# Antibody Fv designs against an ApeI dehydratase-like domain-containing protein

Target, from Pseudomonadota: MSLPDAQLIEHGDTAVRLRILAEAGLVHFQGHFPGTPILPGVAQVDWAIRFAQQYFSPAGSCERIEALKFNDRVLPGETLELRLDWSADKATLRFAYTADGQAKSSGKVVFNP

Starting binder, with heavy (HC) and light (LC) chains each numbered sequentially: VH: QVQLQESGPGLVKPSETLSLTCTVSGFSVSSAAVHWVRQAPGKGLEWLGVIDYQTNTNYNTPFTSRLTISVDTSKNQFSLKLSSVTAADTAVYYCAREKNSALAHWGQGTLVTVSS VL: EIVLTQSPDFQSVTPKEKVTITCRASQSVKRWFHWYQQKPDQSPKLLIKHASELESGIPSRFSGSGSGTDFTLTINSLEAEDAATYYCQQTYSTIWTFGQGTKLEIK

Folding the sequences together gives this model.
């Protein structure tokens, strides 16, 4: 699956903020679910990991995901903000999605050293 | 229901500071980005800047040295200060709430005239 | 930074006609692009977001298309209440900009 188009809003040494449009035409809405399109949680996690790989270049691959929380659904046409916080010492990514300031999902991804 | 209302003095003298307040209701100020836009008489819309829900600000390039946007969450108010005004700053000033990267809700606007 | 140029600046139109307004961006804004309507002595009103998504409560005679640099607002059968100034806007850049406006009047 390709990454969605994202606008970089903030790029620091250990933190990145991205703006992502959850376009209604995204393949991730097809079949999930008929009559009620919702962005899959696995897509949200996948995007966070792949953007972190782009911006922080972790040495290893994803080992495990912890503290995963889905606060609210992401619907077509919503604009997401994705915050990525990277701890190189721990090889740990923390991610949080919000839309219009409301929490959507969050989690912690541990990478192999 | 979302409402925004601009208020402030309608007349400001040249070289002084223009100060406006946007009082809001129907949404949490801690979860909103609020923008300021102005419109000189008979002219188009000009974006001034934004304060986001994390209180980060971003200003249009010509205003970076003169503009301050702030929020007082206890009063449900956003503020705009524009220093060293001239007649070119005469305009209707709007506050507007961002939703899904568009300006979905606008105040009524308030005219500020810069004149001696 | 990103300049939006609307065409035409002004158009006098007859009710029931199809009206097309264009907006060209000086560089790609992808789909971070919106249309607003402003009637005399009123605040702007959001019509279309993200190039083609009709805002809730806006009549279906309004539609938008385009991506990248070339965008179009269409009013498929003009009503008298559509006499207004129309503005395009990009929100792709961290500095937001509007087009110069297109004024529609009824003949």
């Amino acid at each position: 699956m390709s990454l969605p188009d994202a606008q970089l809003i903030e790029h620091g040494d250990t933190a990145v903020r991205l703006r992502i449009l959850a376009e209604a035409g995204l393949v991730h809405f097809q079949g999930h679910f008929p009559g009620t399109p919702i962005l899959p949680g696995v897509a949200q996690v996948d995007w966070a990991i792949r953007f972190a790989q782009q911006y922080f270049s972790p040495a290893g691959s994803c080992e495990r995901i912890e503290a995963l929380k889905f606060n609210d659904r992401v619907l077509p046409g919503e604009t997401l903000e994705l915050r990525l916080d990277w701890s190189a010492d721990k090889a740990t990514l923390r991610f949080a999605y919000t839309a219009d300031g409301q929490a959507k999902s969050s989690g912690k991804v541990v990478f192999n050293p | 229901q979302v409402q925004l209302q601009e208020s402030g003095p309608g007349l400001v003298k040249p070289s002084e500071t223009l100060s406006l307040t946007c009082t809001v209701s129907g949404f949490s100020v801690s979860s909103a980005a609020v923008h300021w836009v102005r419109q000189a008489p008979g002219k188009g819309l000009e974006w001034l800047g934004v304060i986001d829900y994390q209180t980060n600000t971003n200003y249009n390039t010509p205003f970076t040295s003169r503009l301050t946007i702030s929020v007082d969450t206890s009063k449900n108010q956003f503020s705009l200060k524009l220093s060293s005004v001239t007649a070119a700053d005469t305009a209707v000033y709007y506050c507007a709430r961002e939703k899904n990267s568009a300006l979905a809700h606008w105040g009524q606007g308030t005219l500020v005239t810069v004149s001696s | 930074e990103i300049v939006l140029t609307q065409s035409p600046d002004f158009q006098s139109v007859t009710p029931k006609e199809k009206v097309t307004i264009t907006c060209r961006a000086s560089q790609s804004v992808k789909r971070w692009f919106h249309w607003y309507q402003q009637k005399p002595d009123q605040s702007p009103k959001l019509l279309i977001k993200h190039a083609s998504e009709l805002e809730s409560g806006i009549p279906s005679r309004f539609s938008g298309s385009g991506s990248g640099t070339d965008f179009t607002l269409t009013i498929n059968s003009l009503e008298a209440e559509d006499a207004a100034t129309y503005y395009c806007q990009q929100t792709y850049s961290t500095i937001w900009t509007f087009g110069q406006g297109t004024k529609l009047e009824i003949k």

All structures and outcomes here are computed predictions, not laboratory results.

## Design 1

With Y to G at HC position 53 and N to H at HC position 100, the binder is predicted to associate far less readily than the start, which remains the working design. HC Y53 normally hydrogen-bonds to target E81 and T98, and HC N100 to target T79 and D100. The variant has no reliable pose, so either replacement could be responsible.

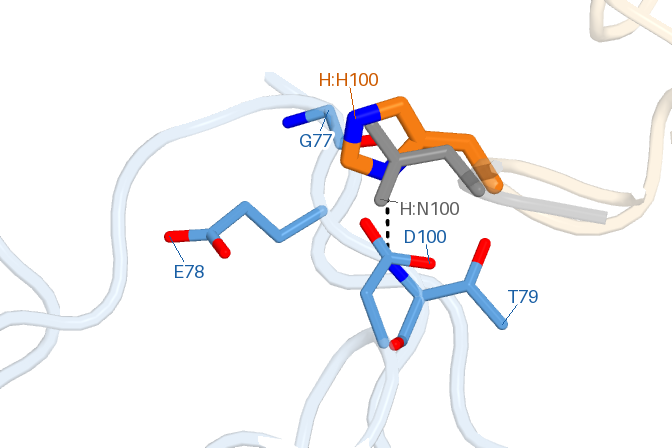
N to H at HC position 100, old side chain gray and new orange, with target G77, E78, T79 and D100 in blue. In every panel, a dashed line is a polar contact in that particular model; the text follows the consensus of the predictions, so the two can differ.

## Design 2

S to T at HC position 31 and N to R at HC position 56 give higher predicted affinity, and both enter the working design. HC N56 only grazes target R17, whereas the longer, positive arginine forms salt bridges with target E10 and E81, lying against R17 despite their like charges. HC T31 keeps serine's contact with target G101 but lacks its hydrogen bond to Q102.

Elsewhere, the LC T91 backbone gains a hydrogen bond to target R19. HC D52 and E98 lose their salt bridges to target R17 and R19, respectively, and HC Y53 stops packing against target E81. The new charge pairs may outweigh these losses, although neither replacement is tested alone.

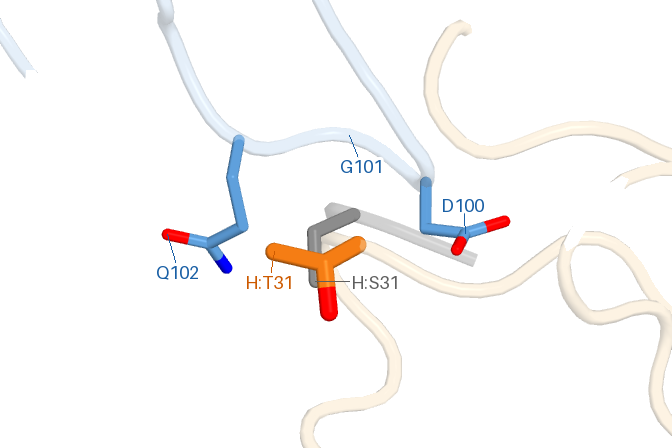
S to T at HC position 31, beside target D100, G101 and Q102.

## Design 3

The variant with Y to F at HC position 53 and K to E at HC position 99 is modelled to bind far less tightly than the working design, and is dropped. Phenylalanine lacks the hydroxyl that bonds to target E81 and T98, while glutamate puts a negative charge where lysine pairs with target D100. Both are plausible costs, though no dependable pose confirms them.

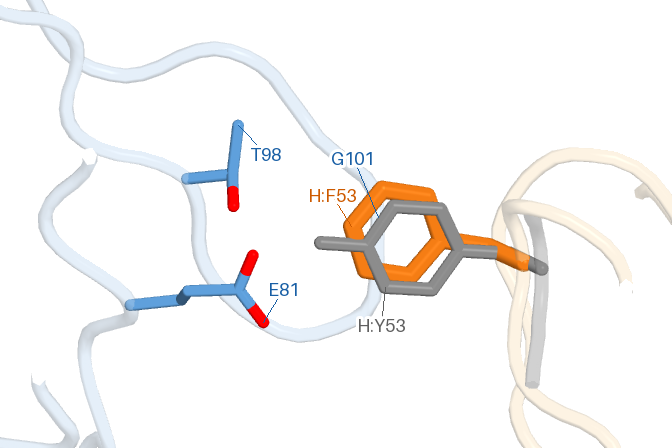
Y to F at HC position 53, near target E81, T98 and G101.

## Design 4

If T to V at HC position 31 and W to Y at LC position 32 are introduced, the target is expected to find the binder a far looser partner. Neither is kept. LC W32 spreads across target R19, I20, L21 and T79, a patch that tyrosine's smaller ring may cover poorly. Valine also removes a hydroxyl beside target G101. The new contacts are uncertain.

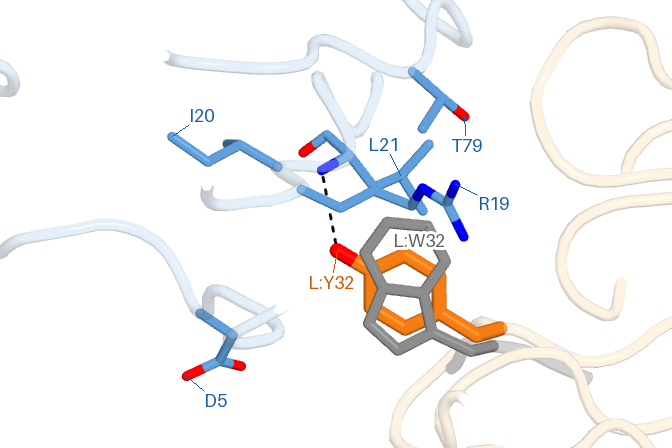
W to Y at LC position 32, with target R19, I20, L21 and T79.

## Design 5

With Q to D at HC position 54 and H to V at LC position 50, predicted binding is far weaker, so the working design stands. HC Q54 hydrogen-bonds to target R17, and LC H50 rests against target L21. The shorter side chains may fail to reach these partners, even though aspartate's charge suits arginine, but the variant cannot be placed with confidence.

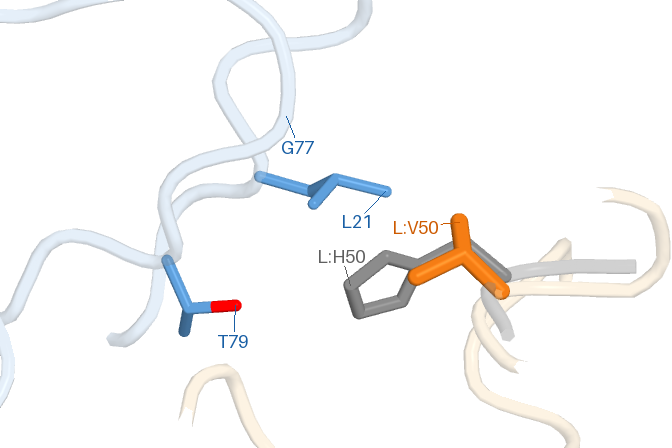
H to V at LC position 50, near target L21, G77 and T79.

## Design 6

A binder carrying E to D at HC position 98 and K to Y at HC position 99 is predicted to associate far less readily, and is set aside. HC E98 only brushes the target, while HC K99 forms a salt bridge with target D100 that neutral tyrosine cannot make. Losing that pair is a possible cause shared with design 3, although no trustworthy pose emerges.

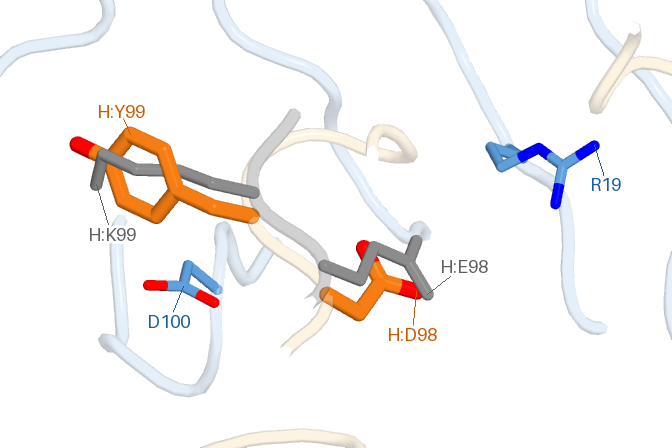
E to D at HC position 98 and K to Y at 99, with target R19 and D100.

## Design 7

For Y to E at HC position 53 with N to S at HC position 100, computed affinity is far lower, and neither carries forward. Glutamate swaps an aromatic ring for a negative charge near target E81. Serine may be too short to reproduce asparagine's hydrogen bond to the target T79 backbone. Both readings rest on the old contacts, as the new pose is unresolved.

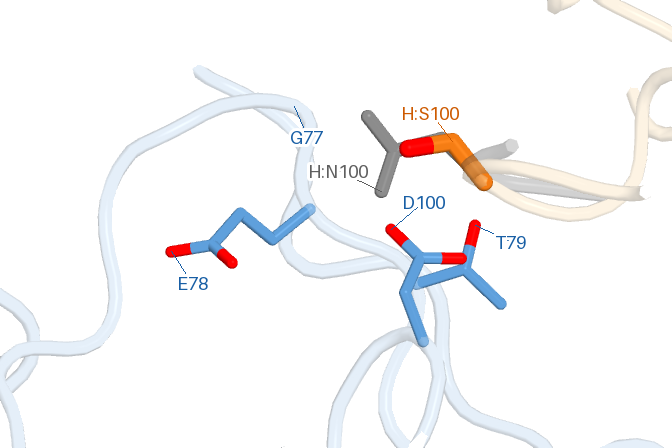
N to S at HC position 100, beside target E78, T79 and D100.

## Design 8

After R to H at HC position 56 and E to D at HC position 98, the complex is modelled to hold together far less tightly. The working design is unchanged. Histidine, shorter and mostly neutral, is unlikely to preserve arginine's salt bridges to target E10 and E81. No pose is reliable, however, and HC D98, also present in design 6, could contribute.

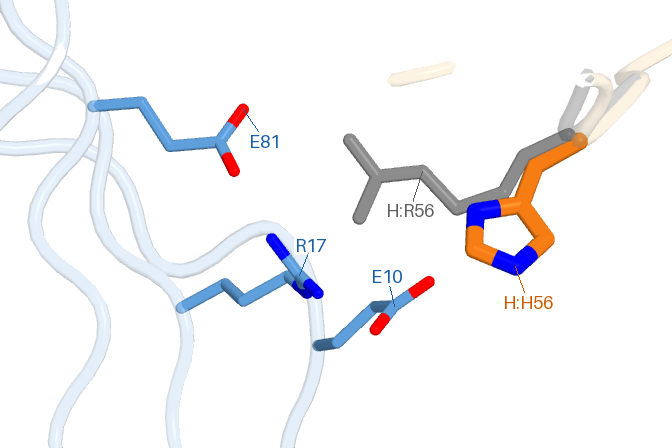
R to H at HC position 56, laid onto the working design's pose, with target E10, R17 and E81.

## Design 9

Introducing Y to I at HC position 53 and R to N at HC position 56 is expected to make a far looser partner, so both are discarded. The outgoing side chains both engage target E81, through a hydrogen bond and a salt bridge. Removing them together may leave that glutamate unpartnered, though the variant's placement is unclear.

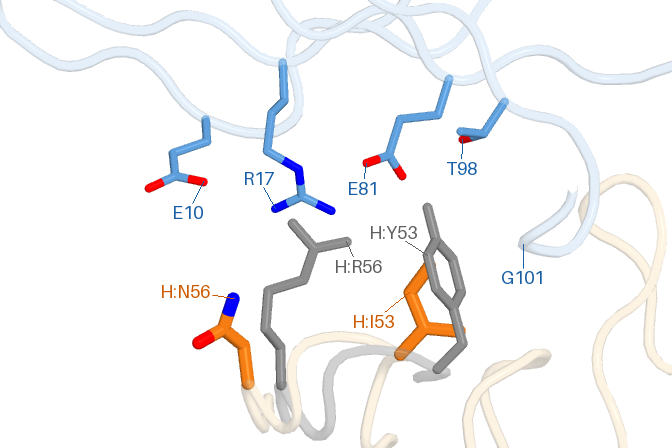
Y to I at HC position 53 and R to N at 56, with target E10, R17, E81 and T98.

## Design 10

In the variant with Y to H at HC position 53 and N to K at HC position 100, predicted binding is far weaker, and the working design stays. Histidine may not reach target E81 and T98 as tyrosine does, and lysine lacks the amide that suits the target T79 backbone. Without a credible pose, these remain inferences.

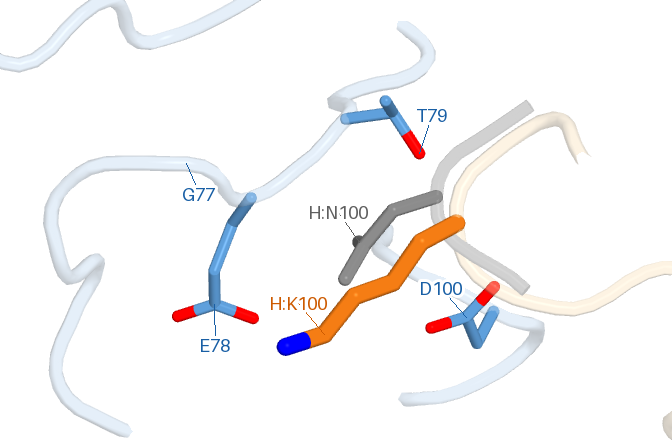
N to K at HC position 100, near target E78, T79 and D100.

## Design 11

S to T at HC position 101 and R to K at LC position 31 raise predicted affinity, making this the working design. Threonine keeps serine's hydrogen bond and packing with target T79 and adds contact with target R19, presumably through its methyl group. LC K31 gives up arginine's salt bridge to target E23, only skimming E23 and L21. The added packing might compensate, but the contacts do not clearly explain the gain.

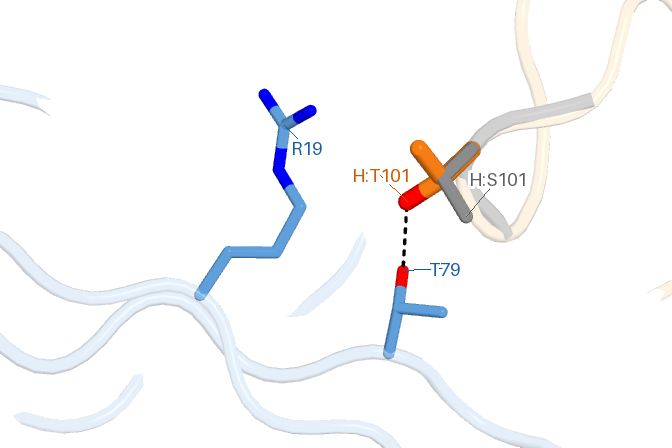
S to T at HC position 101, with target R19 and T79.

## Design 12

With T to S at HC position 31 and T to V at LC position 91, the binder is predicted to associate less readily, and neither replacement is retained. Both residues at HC position 31 make only glancing contact with target D100, G101 and Q102. LC V91 gains a backbone hydrogen bond to target R19, but HC T101 loses its hydrogen bond to target T79, which may cost more.

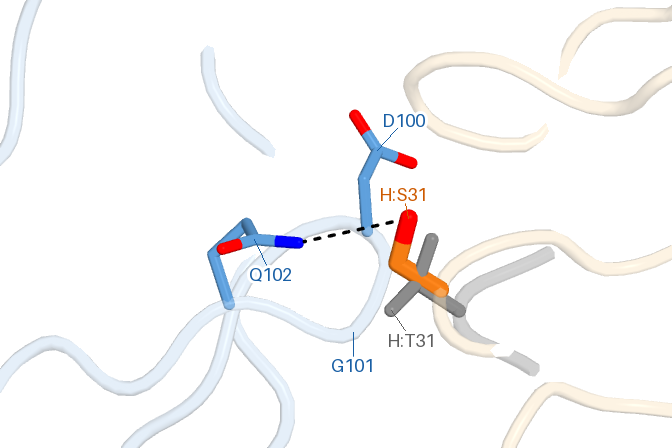
T to S at HC position 31, beside target D100, G101 and Q102.

## Design 13

The variant with T to S at HC position 101 and T to V at LC position 91 is modelled to bind more tightly, and becomes the working design. Where LC T91 only grazes target Q7 and R19, valine's backbone hydrogen-bonds to R19. HC S101 gives up packing against R19 but keeps the hydrogen bond to target T79. Unlike in design 12, both bonds coexist, suggesting that the smaller serine better accommodates LC V91, although HC position 31 also differs.

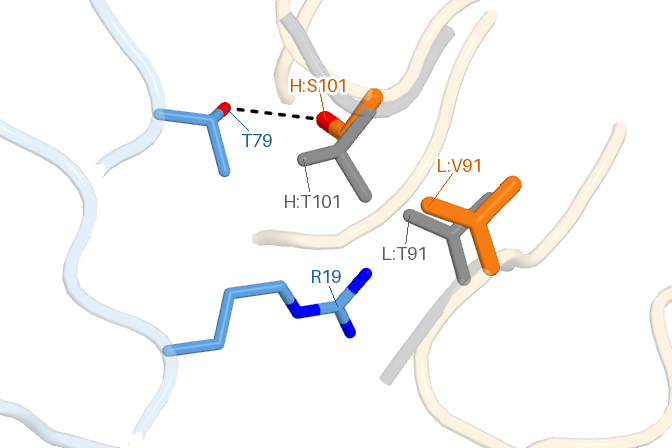
T to S at HC position 101 and T to V at LC position 91, with target R19 and T79.

## Design 14

If T to R at HC position 55 and W to F at LC position 32 are made, a looser partner is expected, so neither is adopted. HC position 55 has no consistent target contact either way. Phenylalanine keeps target R19 and L21 but trades I20 and T79 for D5 and A6.

LC K30 gains a hydrogen bond to the target A6 backbone and LC H50 gains one to target T79, while LC V91 loses its bond to R19. The new contacts apparently do not make up for the old.

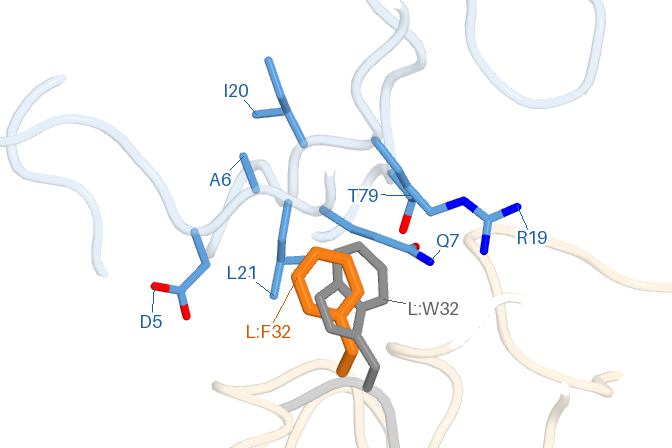
W to F at LC position 32, among target D5, A6, R19, I20, L21 and T79.

## Design 15

With W to E at LC position 32 and H to S at LC position 50, computed binding is far weaker, and the pair is dropped. Both original rings lie against target L21. A charged glutamate and a small, polar serine probably cover this hydrophobic side chain poorly, though no reliable pose shows it.

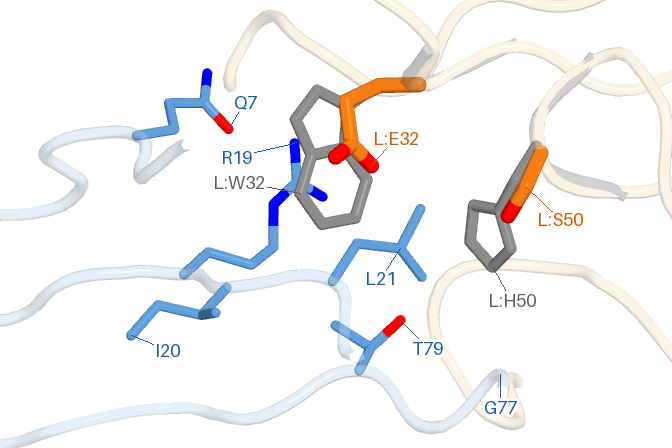
W to E at LC position 32 and H to S at 50, laid onto the working design's pose, with target R19, L21 and T79.

## Design 16

The binder with T to S at HC position 31 and W to F at LC position 32 is predicted to associate less readily, leaving the working design in place. HC T31 now sits against target G101 and hydrogen-bonds to Q102, whereas serine hardly reaches them. LC F32 again exchanges target I20 and T79 for D5 and A6, with LC H50 bonding to T79. Either replacement could explain the decline.

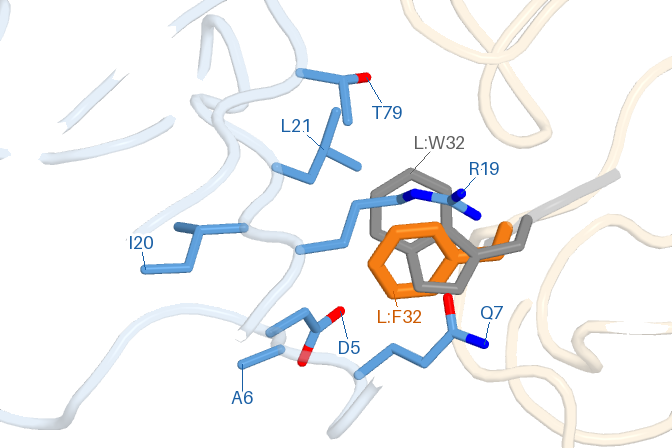
W to F at LC position 32, near target D5, A6, R19, I20, L21 and T79.

## Design 17

W to Y at LC position 32 and V to D at LC position 91 give far lower predicted affinity, and neither is kept. Tyrosine may again cover tryptophan's patch incompletely. Aspartate could in principle pair with target R19, but valine bonds there through its backbone, and burying a charge can be costly. The pose is too uncertain to tell.

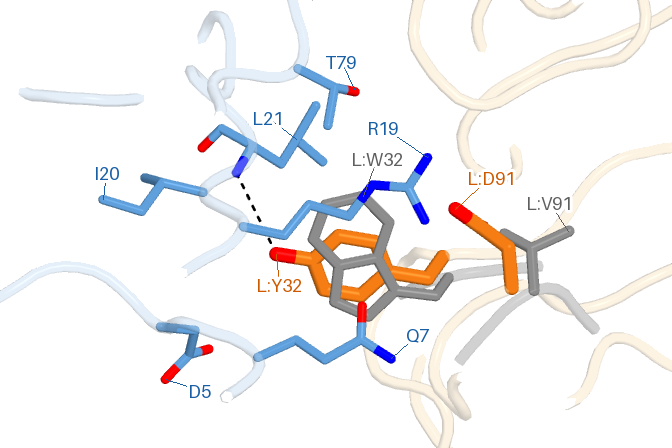
W to Y at LC position 32 and V to D at 91, with target Q7, R19, L21 and T79.

## What the predictions favor

The best overall is design 13: VH: QVQLQESGPGLVKPSETLSLTCTVSGFSVSTAAVHWVRQAPGKGLEWLGVIDYQTRTNYNTPFTSRLTISVDTSKNQFSLKLSSVTAADTAVYYCAREKNSALAHWGQGTLVTVSS VL: EIVLTQSPDFQSVTPKEKVTITCRASQSVKKWFHWYQQKPDQSPKLLIKHASELESGIPSRFSGSGSGTDFTLTINSLEAEDAATYYCQQVYSTIWTFGQGTKLEIK

It carries S to T at HC position 31, N to R at HC position 56, R to K at LC position 31 and T to V at LC position 91. Its predicted binding is far stronger than the start's, with moderate confidence in the interface.

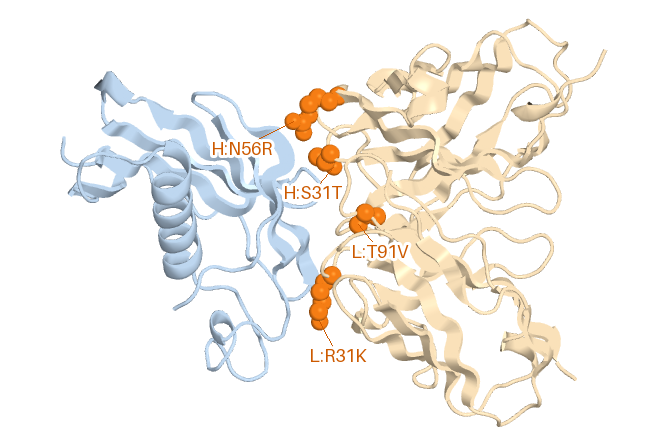
The final complex, target pale blue and binder pale orange, with side chains that differ from the start as orange spheres.

Replacements come in pairs, so individual preferences are inferred. On the LC, the predictions favor a broad tryptophan at position 32 over target R19, I20, L21 and T79, with the H50 ring also covering L21. The backbones of LC V91 and Y92 bond to target R19 and Q7.

On the HC, they favor tyrosine's ring and hydroxyl at 53 for target G101 and E81, and a positive lysine at 99 for target D100. Target T79 is best served by an amide at HC 100 and a small hydroxyl side chain at HC 101. HC T31 suits target G101 and Q102. HC R56 accompanies a gain, but its role is uncertain: the final model shows it near the like-charged target R17 without its earlier salt bridges.

The predictions argue against smaller side chains at LC 32 and 50, aspartate at LC 91, losing the positive charge at HC 56 or 99, and replacing HC Y53 or N100.